# Editing a minibinder for ATP synthase subunit delta

The target is ATP synthase subunit delta: MAASRAAQRYAKAILDLAIDQNNAKETNENMKLVSNTIAASDDLQLMLTSPVVKSADKKAVLRQVFKDGNAITIGLFDILIENKRVDILQDVAKKYTFLFDQMNKTEVATVTTAVPLTKELEAKVLAKVKELTGNDVSLENKIDENIIGGFILRVGDLQYNASIANKLNTLKREFTNNTYVSKL

The starting binder is: SRTATVEVTVLNDPEALVLISNAEGSTAASRGSATVEVEEGQPAFFMVELPDGTVHMKRVTPTDGEDETRVITVRDGDGRPVPVRIRIRFRNN

Predicted starting complex, target first:
């Protein structure tokens, strides 16, 4: 449990940094590679945890094995080895991916309209999108007076399933008919 | 290429652990403050571990040959602000 708490603190620190640097996704790919490579190699695990392998040698091995890793990933190796915590590296990598995945459950939805949404309609859209996606959603209203009819709704990464798209079309019809008609 | 020193100091907290490393893997670790040489344009990464175990990591890259002193705020486990000074000083090569 203590190692899990330490790994969580390091993973959170790395994720916050990666977000600030706009490379949280690239860093996640690196963390998955780190975790999987260590899990697949008993020799690497033994080397990293050995009390007789010098810190400089551990650092050199990690930097060579993961030489294509981004600067954040390489910096993590250096920091953990110097702090004598390389034993938690795999756990840090796993926790990073967990935290990264939790963050991505929050979606950004962009709704483009010819005029600003009323607060009532904005709240309705936000509630419905949260209900349909199961994720926290932040709504951004963009104005484009050249839009013809209704609105244009875009929800973050469109790799969600097709049922999300169909549910959003229902909302689109409600906006088009906001004065007169709601579906029963 | 120009080289700078990057010093990171946790102000008013001599028990905080500071680690800093440059892009080539040279690393310094000390309580309260640590310094490393950094080539211009290359990142240095530093970690601050506060006495309560809270960890922060940041990146700094010396650029444009300009000395800089910056103070940032990190927060401890109770949400209290802790000032961290980052000092960059260039040396001619």
């Amino acid at each position: 449990m203590a190692a899990s708490r330490a790994a969580q603190r390091y993973a959170k620190a790395i994720l916050d940094l990666a977000i600030d640097q706009n490379n949280a996704k690239e860093t996640n790919e690196n963390m998955k590679l780190v975790s999987n490579t260590i899990a697949a190699s008993d020799d690497l695990q033994l080397m990293l945890t050995s009390p007789v392998v010098k810190s400089a040698d551990k650092k050199a091995v990690l930097r060579q094995v993961f030489k294509d890793g981004n600067a954040i990933t390489i910096g993590l190796f250096d920091i953990l080895i110097e702090n004598k915590r390389v034993d938690i590296l795999q756990d840090v990598a796993k926790k990073y991916t967990f935290l990264f995945d939790q963050m991505n459950k929050t979606e950004v939805a962009t709704v483009t309209t010819a005029v600003p949404l009323t607060k009532e309609l904005e709240a309705k859209v936000l509630a419905k999108v949260k209900e349909l996606t199961g994720n926290d959603v932040s709504l951004e209203n963009k104005i484009d007076e050249n839009i013809i009819g209704g609105f244009i709704l875009r929800v973050g990464d469109l790799q969600y399933n097709a049922s999300i798209a169909n549910k959003l079309n229902t909302l689109k019809r409600e906006f088009t008919n906001n004065t007169y008609v709601s579906k029963l | 290429s120009r080289t700078a020193t990057v010093e990171v100091t946790v102000l008013n907290d001599p028990e905080a652990l500071v680690l800093i490393s440059n892009a080539e893997g040279s690393t310094a670790a000390s309580r309260g403050s640590a310094t490393v040489e950094v080539e211009e344009g290359q990142p240095a990464f530093f970690m601050v571990e506060l006495p309560d175990g809270t960890v922060h990591m940041k990146r700094v890259t010396p650029t444009d040959g300009e000395d800089e002193t910056r103070v940032i705020t990190v927060r401890d486990g109770d949400g209290r602000p802790v000032p961290v000074r980052i000092r960059i000083r260039f040396r001619n090569n």

Every structure and binding effect here is computed rather than measured.

## Trial 1: L17H and T27K

How would binding shift if the starting binder, our first reference, took on L17H and T27K?

Prediction: It would likely weaken sharply.

The binder's T27 hydrogen-bonds to target K59 and rests against E82, while binder L17 only grazes target N83. The variant has no reliable bound structure. A lysine facing K59 could cause charge repulsion, but the two edits cannot be separated.

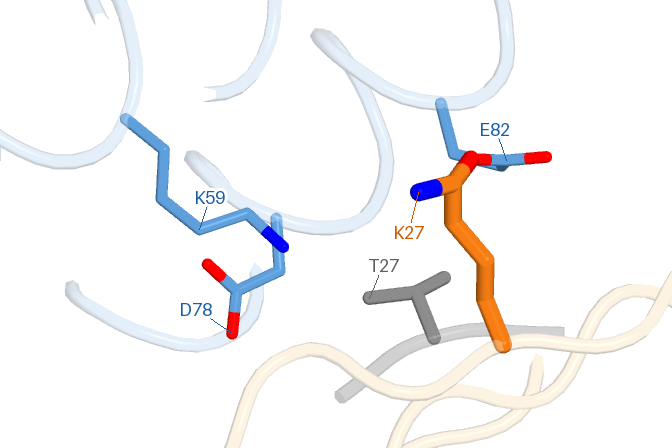
T27K near target K59, D78 and E82, with the old side chain in gray, the new one in orange and target residues in blue. In every panel, a dashed line is a polar contact in that particular model; the description keeps to bonds found in a majority of the models.

## Trial 2: V6I and L19R

Is the variant with V6I and L19R an upgrade or a downgrade?

Prediction: A steep downgrade.

Binder L19 lies against target E82 and N83, whereas V6 makes no lasting contact. Arginine might seem a natural partner for E82, yet no convincing complex emerges.

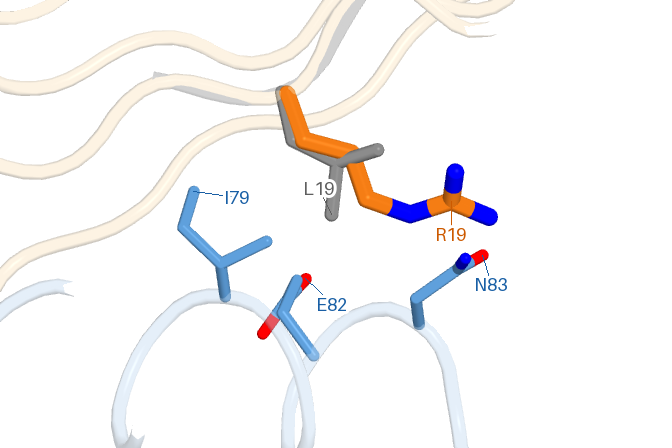
L19R overlaid on the reference pose, beside target I79, E82 and N83.

## Trial 3: L19F, A29Y and V55I

Are L19F, A29Y and V55I likely to hurt the interaction?

Prediction: Yes, badly.

The binder's L19 and A29 both sit by target E82, and its V55 meets target R9 and Y10. All three side chains grow, so crowding is plausible, though the variant's placement is too uncertain to show it.

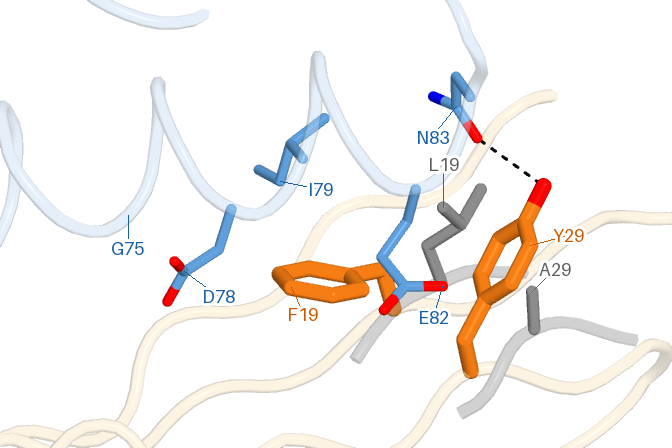
L19F and A29Y near target D78, I79, E82 and N83.

## Trial 4: L17A and M47Q

After L17A and M47Q, does the binder hold the target more or less tightly?

Prediction: Far less tightly, it seems.

Binder L17 is peripheral, but M47 nestles against target Y10 and I79. A polar glutamine may suit that greasy patch poorly, although there is no dependable structure to check and neither edit is tested alone.

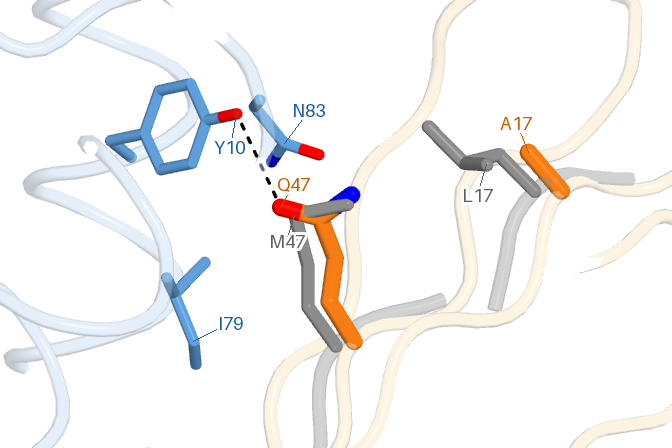
M47Q and L17A with target Y10, I79 and N83.

## Trial 5: I20K, E49K and M57Y

Could I20K, E49K and M57Y cost the binder some of its grip?

Prediction: Yes, the grip loosens greatly.

In the reference, M57 touches the target's Y10, A13, I14 and I79, E49 skims its Y10 and N83, and I20 has no regular partner. The variant finds no clear binding position. Added positive charge or the bulky ring could be responsible.

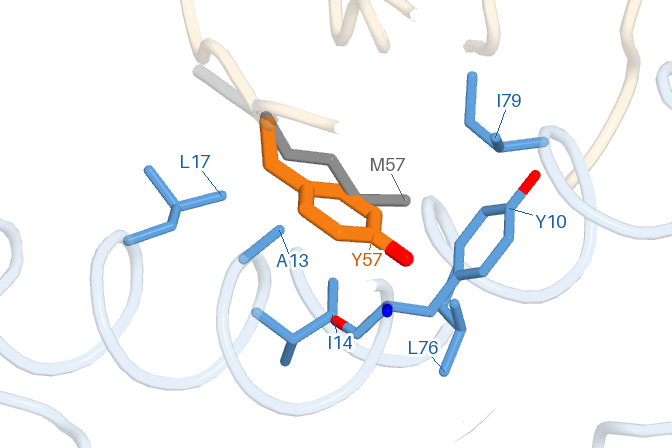
M57Y superimposed on the reference pose, among target Y10, A13, I14 and I79.

## Trial 6: L19Y

Is L19Y enhancing, neutral or detrimental for affinity?

Prediction: Strongly detrimental.

Replacing the leucine beside target E82 and N83 is enough by itself to leave the complex ill-defined. This stretch of helix may fit a compact, branched side chain better than a broad ring.

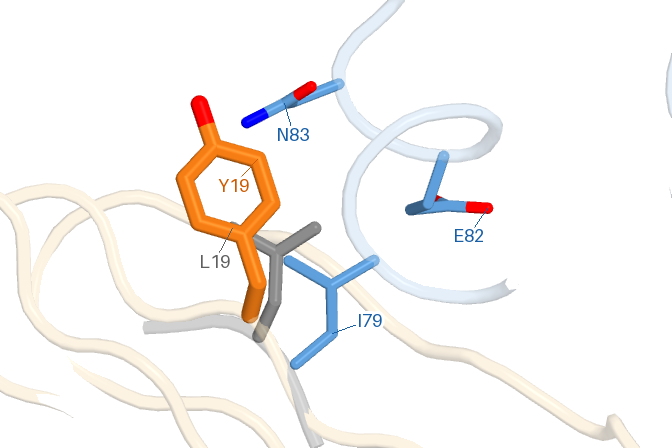
L19Y beside target I79, E82 and N83.

## Trial 7: L19H

How would binding shift with L19H?

Prediction: It would probably fall a long way.

Histidine is smaller than tyrosine, yet it too leaves the binder without a credible placement. Flat and polar, it presumably cannot reproduce leucine's fit against target E82 and N83.

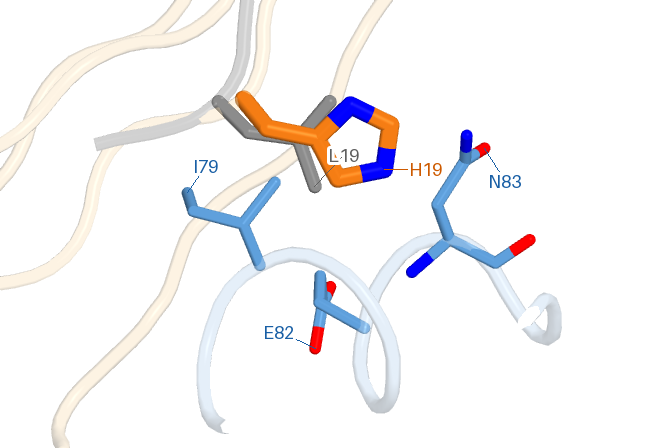
L19H beside target I79, E82 and N83.

## Trial 8: V55A

For binding, is V55A an upgrade or a downgrade?

Prediction: A large upgrade.

Valine presses on target R9 and Y10, while alanine only brushes them and A13. Elsewhere, binder T27 gains contact with target D78 and loses its hydrogen bond to K59, and binder M57 trades target Y10 and I14 for L17. The smaller side chain may let the binder's strands settle more comfortably on the target's helices. This variant becomes the reference.

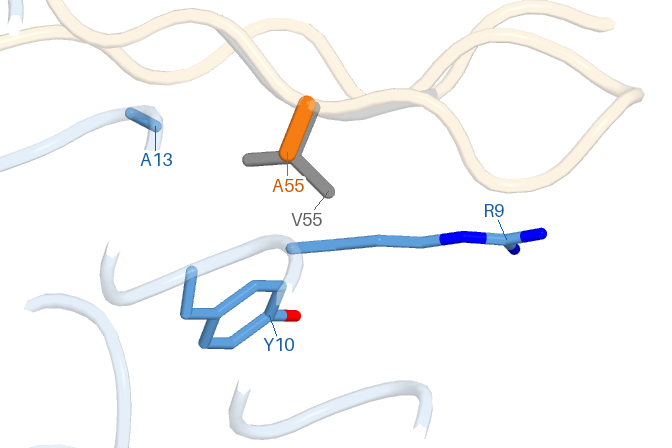
V55A with target R9, Y10 and A13.

## Trial 9: A29P, A55V and V60L

Would A29P, A55V and V60L harm the interaction?

Prediction: Yes, probably severely.

Valine again presses on target R9 and Y10, along with A13. Proline meets target N83 as well as E82, and binder position 60 stays out of contact. Meanwhile, binder A23 and G25 lose their backbone hydrogen bonds to target R63 and K59. Undoing V55A probably contributes, and proline may also distort its strand.

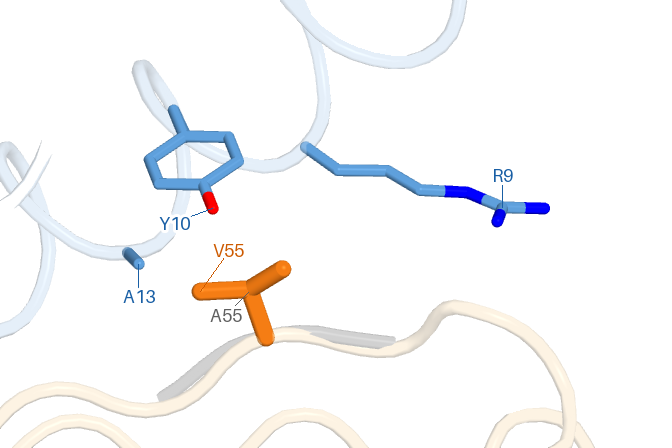
A55V with target R9, Y10 and A13.

## Trial 10: F46L and K58N

With F46L and K58N, is binding tighter or looser?

Prediction: Much looser, apparently.

Both binder residues touch the target only lightly: F46 at I79, and K58 at L17 and D20. After the edits, just the L17 contact remains. Other contacts shuffle, with binder T27 switching its hydrogen bond from target E82 to K59, but none clearly explains so large a drop.

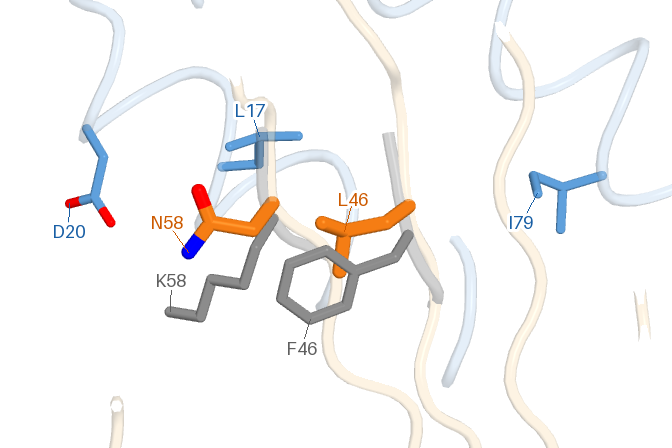
K58N and F46L near target L17, D20 and I79.

## Trial 11: L19H and M47V

Could L19H and M47V weaken the binder's hold?

Prediction: Yes, considerably.

Binder L19 and M47 both touch target I79 in this reference, and the variant cannot be placed with any certainty. L19H fares poorly alone in trial 7, so the effect of shortening M47 remains unknown.

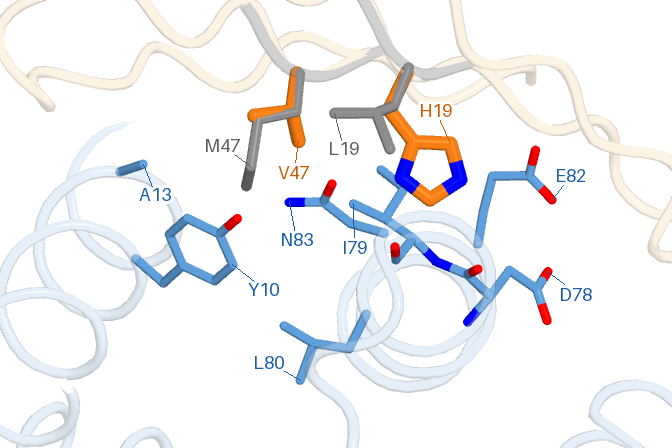
L19H and M47V overlaid on the reference pose, near target Y10, I79, E82 and N83.

## Trial 12: E49R

How should we classify E49R: enhancing, neutral or detrimental?

Prediction: Highly detrimental.

In the current reference, binder E49 forms a salt bridge with target R85. Arginine would bring two positive charges together there, which may be why no well-defined complex results.

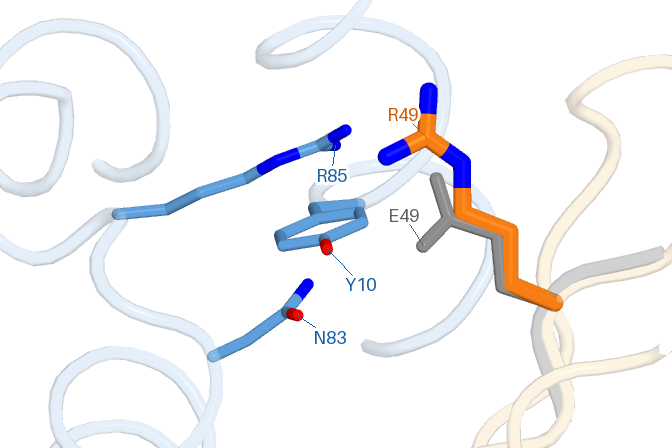
E49R superimposed on the reference pose, with target Y10, N83 and R85.

## Trial 13: L19K, M57G and I72V

What would happen to binding with L19K, M57G and I72V?

Prediction: It would likely weaken drastically.

Lysine puts a charge where leucine meets target I79, and glycine removes the side chain touching target A13, L17 and I79. The binder's own I72 makes no consistent contact. With three edits and no trustworthy structure, the cause stays open.

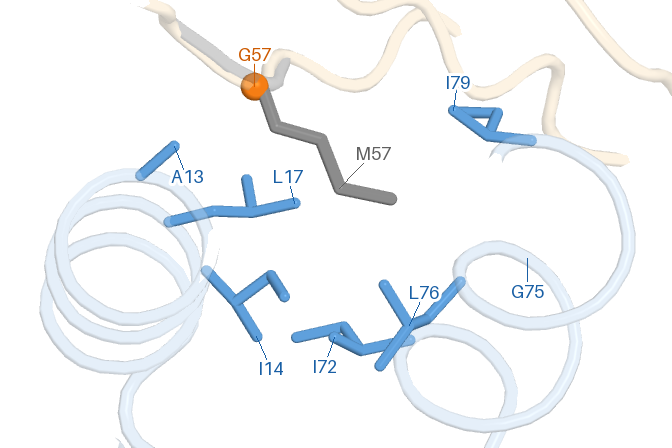
M57G overlaid on the reference pose, among target A13, I14, L17 and I79.

## Trial 14: A29S and G77D

Do A29S and G77D amount to an upgrade or a downgrade?

Prediction: A major upgrade.

Serine keeps alanine's packing against target E82 and adds hydrogen bonds to it, through backbone and side chain. Binder loop position 77, previously out of contact, now grazes target R9, where aspartate's negative charge may help. Either edit could drive the gain, which comes despite binder E49 losing its salt bridge to R85. Both carry forward into the new reference.

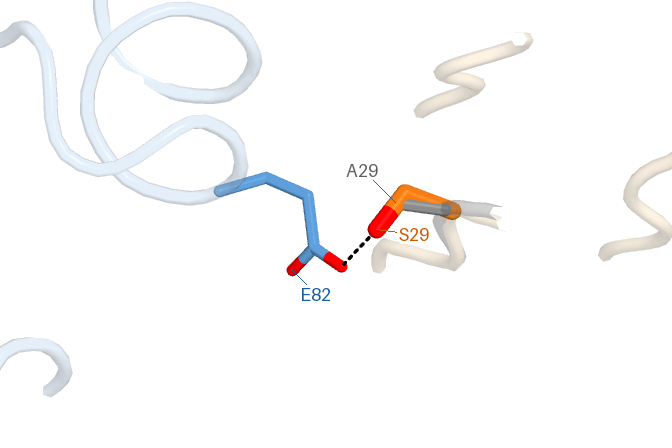
A29S beside target E82.

## Trial 15: N22K

Is N22K likely to hurt the interaction?

Prediction: Yes, a great deal.

Asparagine skims target D78, and lysine also comes near target R63. Binder T27 loses its contact with D78 and its hydrogen bond to E82, although binder S21 gains a hydrogen bond to D78 and the E49 salt bridge returns. Repulsion from R63 is one possible cause, but the contacts are inconclusive.

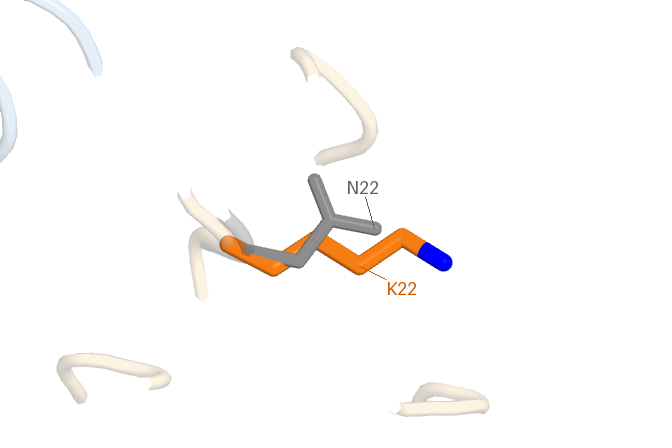
N22K, with no target residue close enough to draw.

## Trial 16: A23Y and A28Y

After A23Y and A28Y, does the binder attach more or less strongly?

Prediction: Much less strongly, it appears.

Binder position 23 keeps its backbone hydrogen bond to target R63, and position 28 still only brushes E82. The rings find no new partners, while binder T27 swaps its hydrogen bond from E82 to K59. That E82 bond also disappears in trials 10 and 15, so it may mark a favorable seating.

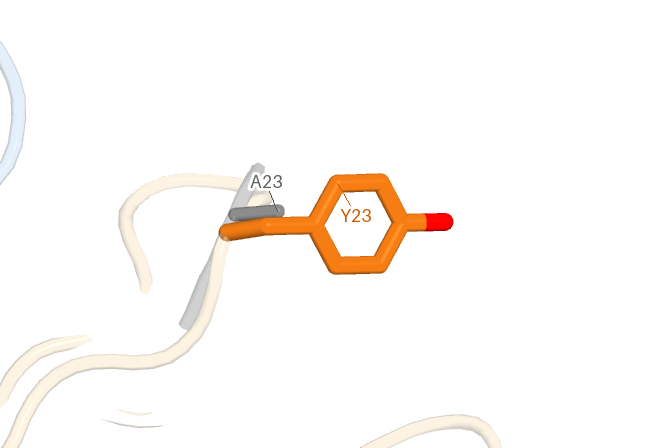
A23Y, with no target residue near enough to show.

## Trial 17: L19I, F45M and R59M

Could L19I, F45M and R59M cost the binder some grip?

Prediction: No, the grip tightens.

Isoleucine keeps leucine's contacts with target E82 and N83 and adds I79. Binder M45 retains target L17 and I72, gives up A71 and reaches G75 and I79. Binder M59 loses arginine's hydrogen bond to target Q21 but lies against Q21, A71 and I72. Next door, K58 gains a salt bridge with target D20, while S29 loses its backbone bond to E82.

Better coverage of the nonpolar surface may explain the gain, though no single edit can claim it. All three enter the reference.

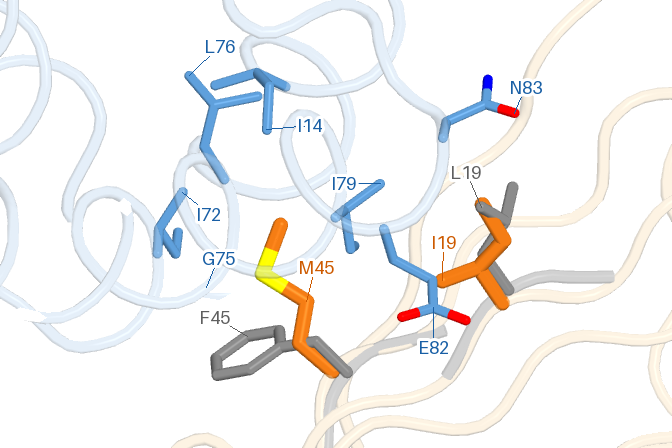
F45M and L19I near target I72, G75, I79, E82 and N83.

## Trial 18: M57A

Is the effect of M57A on affinity enhancing, neutral or detrimental?

Prediction: About neutral.

Methionine touches target Y10, A13 and I14, whereas alanine touches A13 and L17. Binder E49 picks up a contact with Y10 as A55 loses one, and S29 regains its backbone bond to target E82. These changes may roughly cancel, and the reference keeps M57.

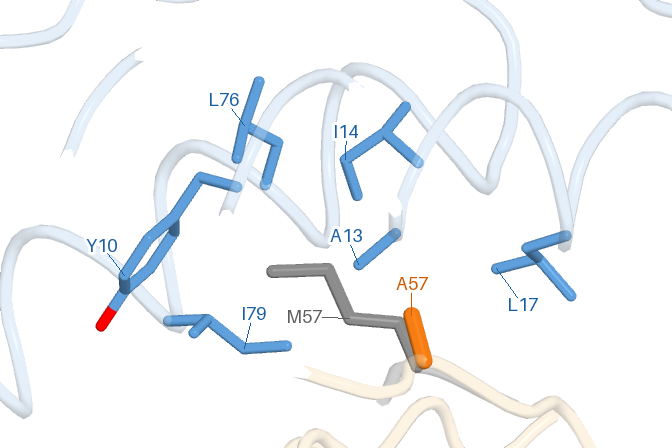
M57A among target Y10, A13, I14 and L17.

## The final design

The best design is the one from trial 17. It carries L19I, A29S, F45M, V55A, R59M and G77D, and is predicted to bind far better than the start.

Its sequence is: SRTATVEVTVLNDPEALVIISNAEGSTASSRGSATVEVEEGQPAMFMVELPDGTAHMKMVTPTDGEDETRVITVRDDDGRPVPVRIRIRFRNN

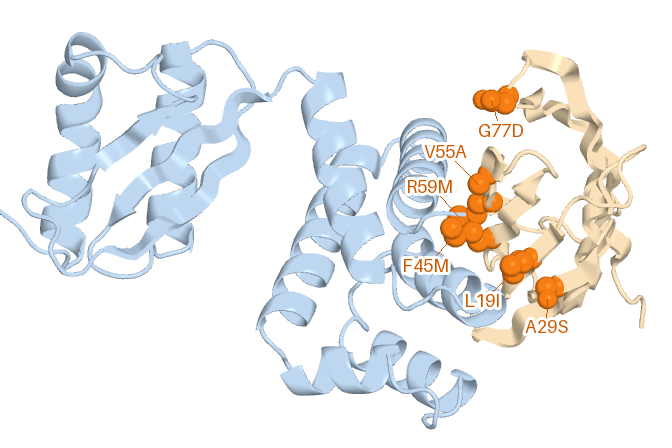
The final complex, with the target in pale blue, the binder in pale orange and side chains that differ from the start as orange spheres.

## What this target wants

The predictions favor nonpolar side chains over the target's Y10, L17, I72 and I79. The final binder supplies them with I19 and methionines at 45, 47, 57 and 59, although alanine does about as well at 57. Position 19 appears to need leucine or isoleucine, and at 55, beside target R9 and Y10, alanine is strongly preferred to valine.

Polar contacts surround this patch. Small hydroxyl side chains at binder 27 and 29 hydrogen-bond to target E82, and binder K58 pairs with target D20. The binder's backbone engages target R63 from position 23, K59 from 25, and R9 from 52 and 53.

The predictions argue most directly against tyrosine or histidine at binder 19, lysine at 22 and arginine at 49. Phenylalanine or a positive charge at 19, replacements for M47, and tyrosines at 23, 28, 29 or 57 also deserve caution, though they appear only alongside other edits.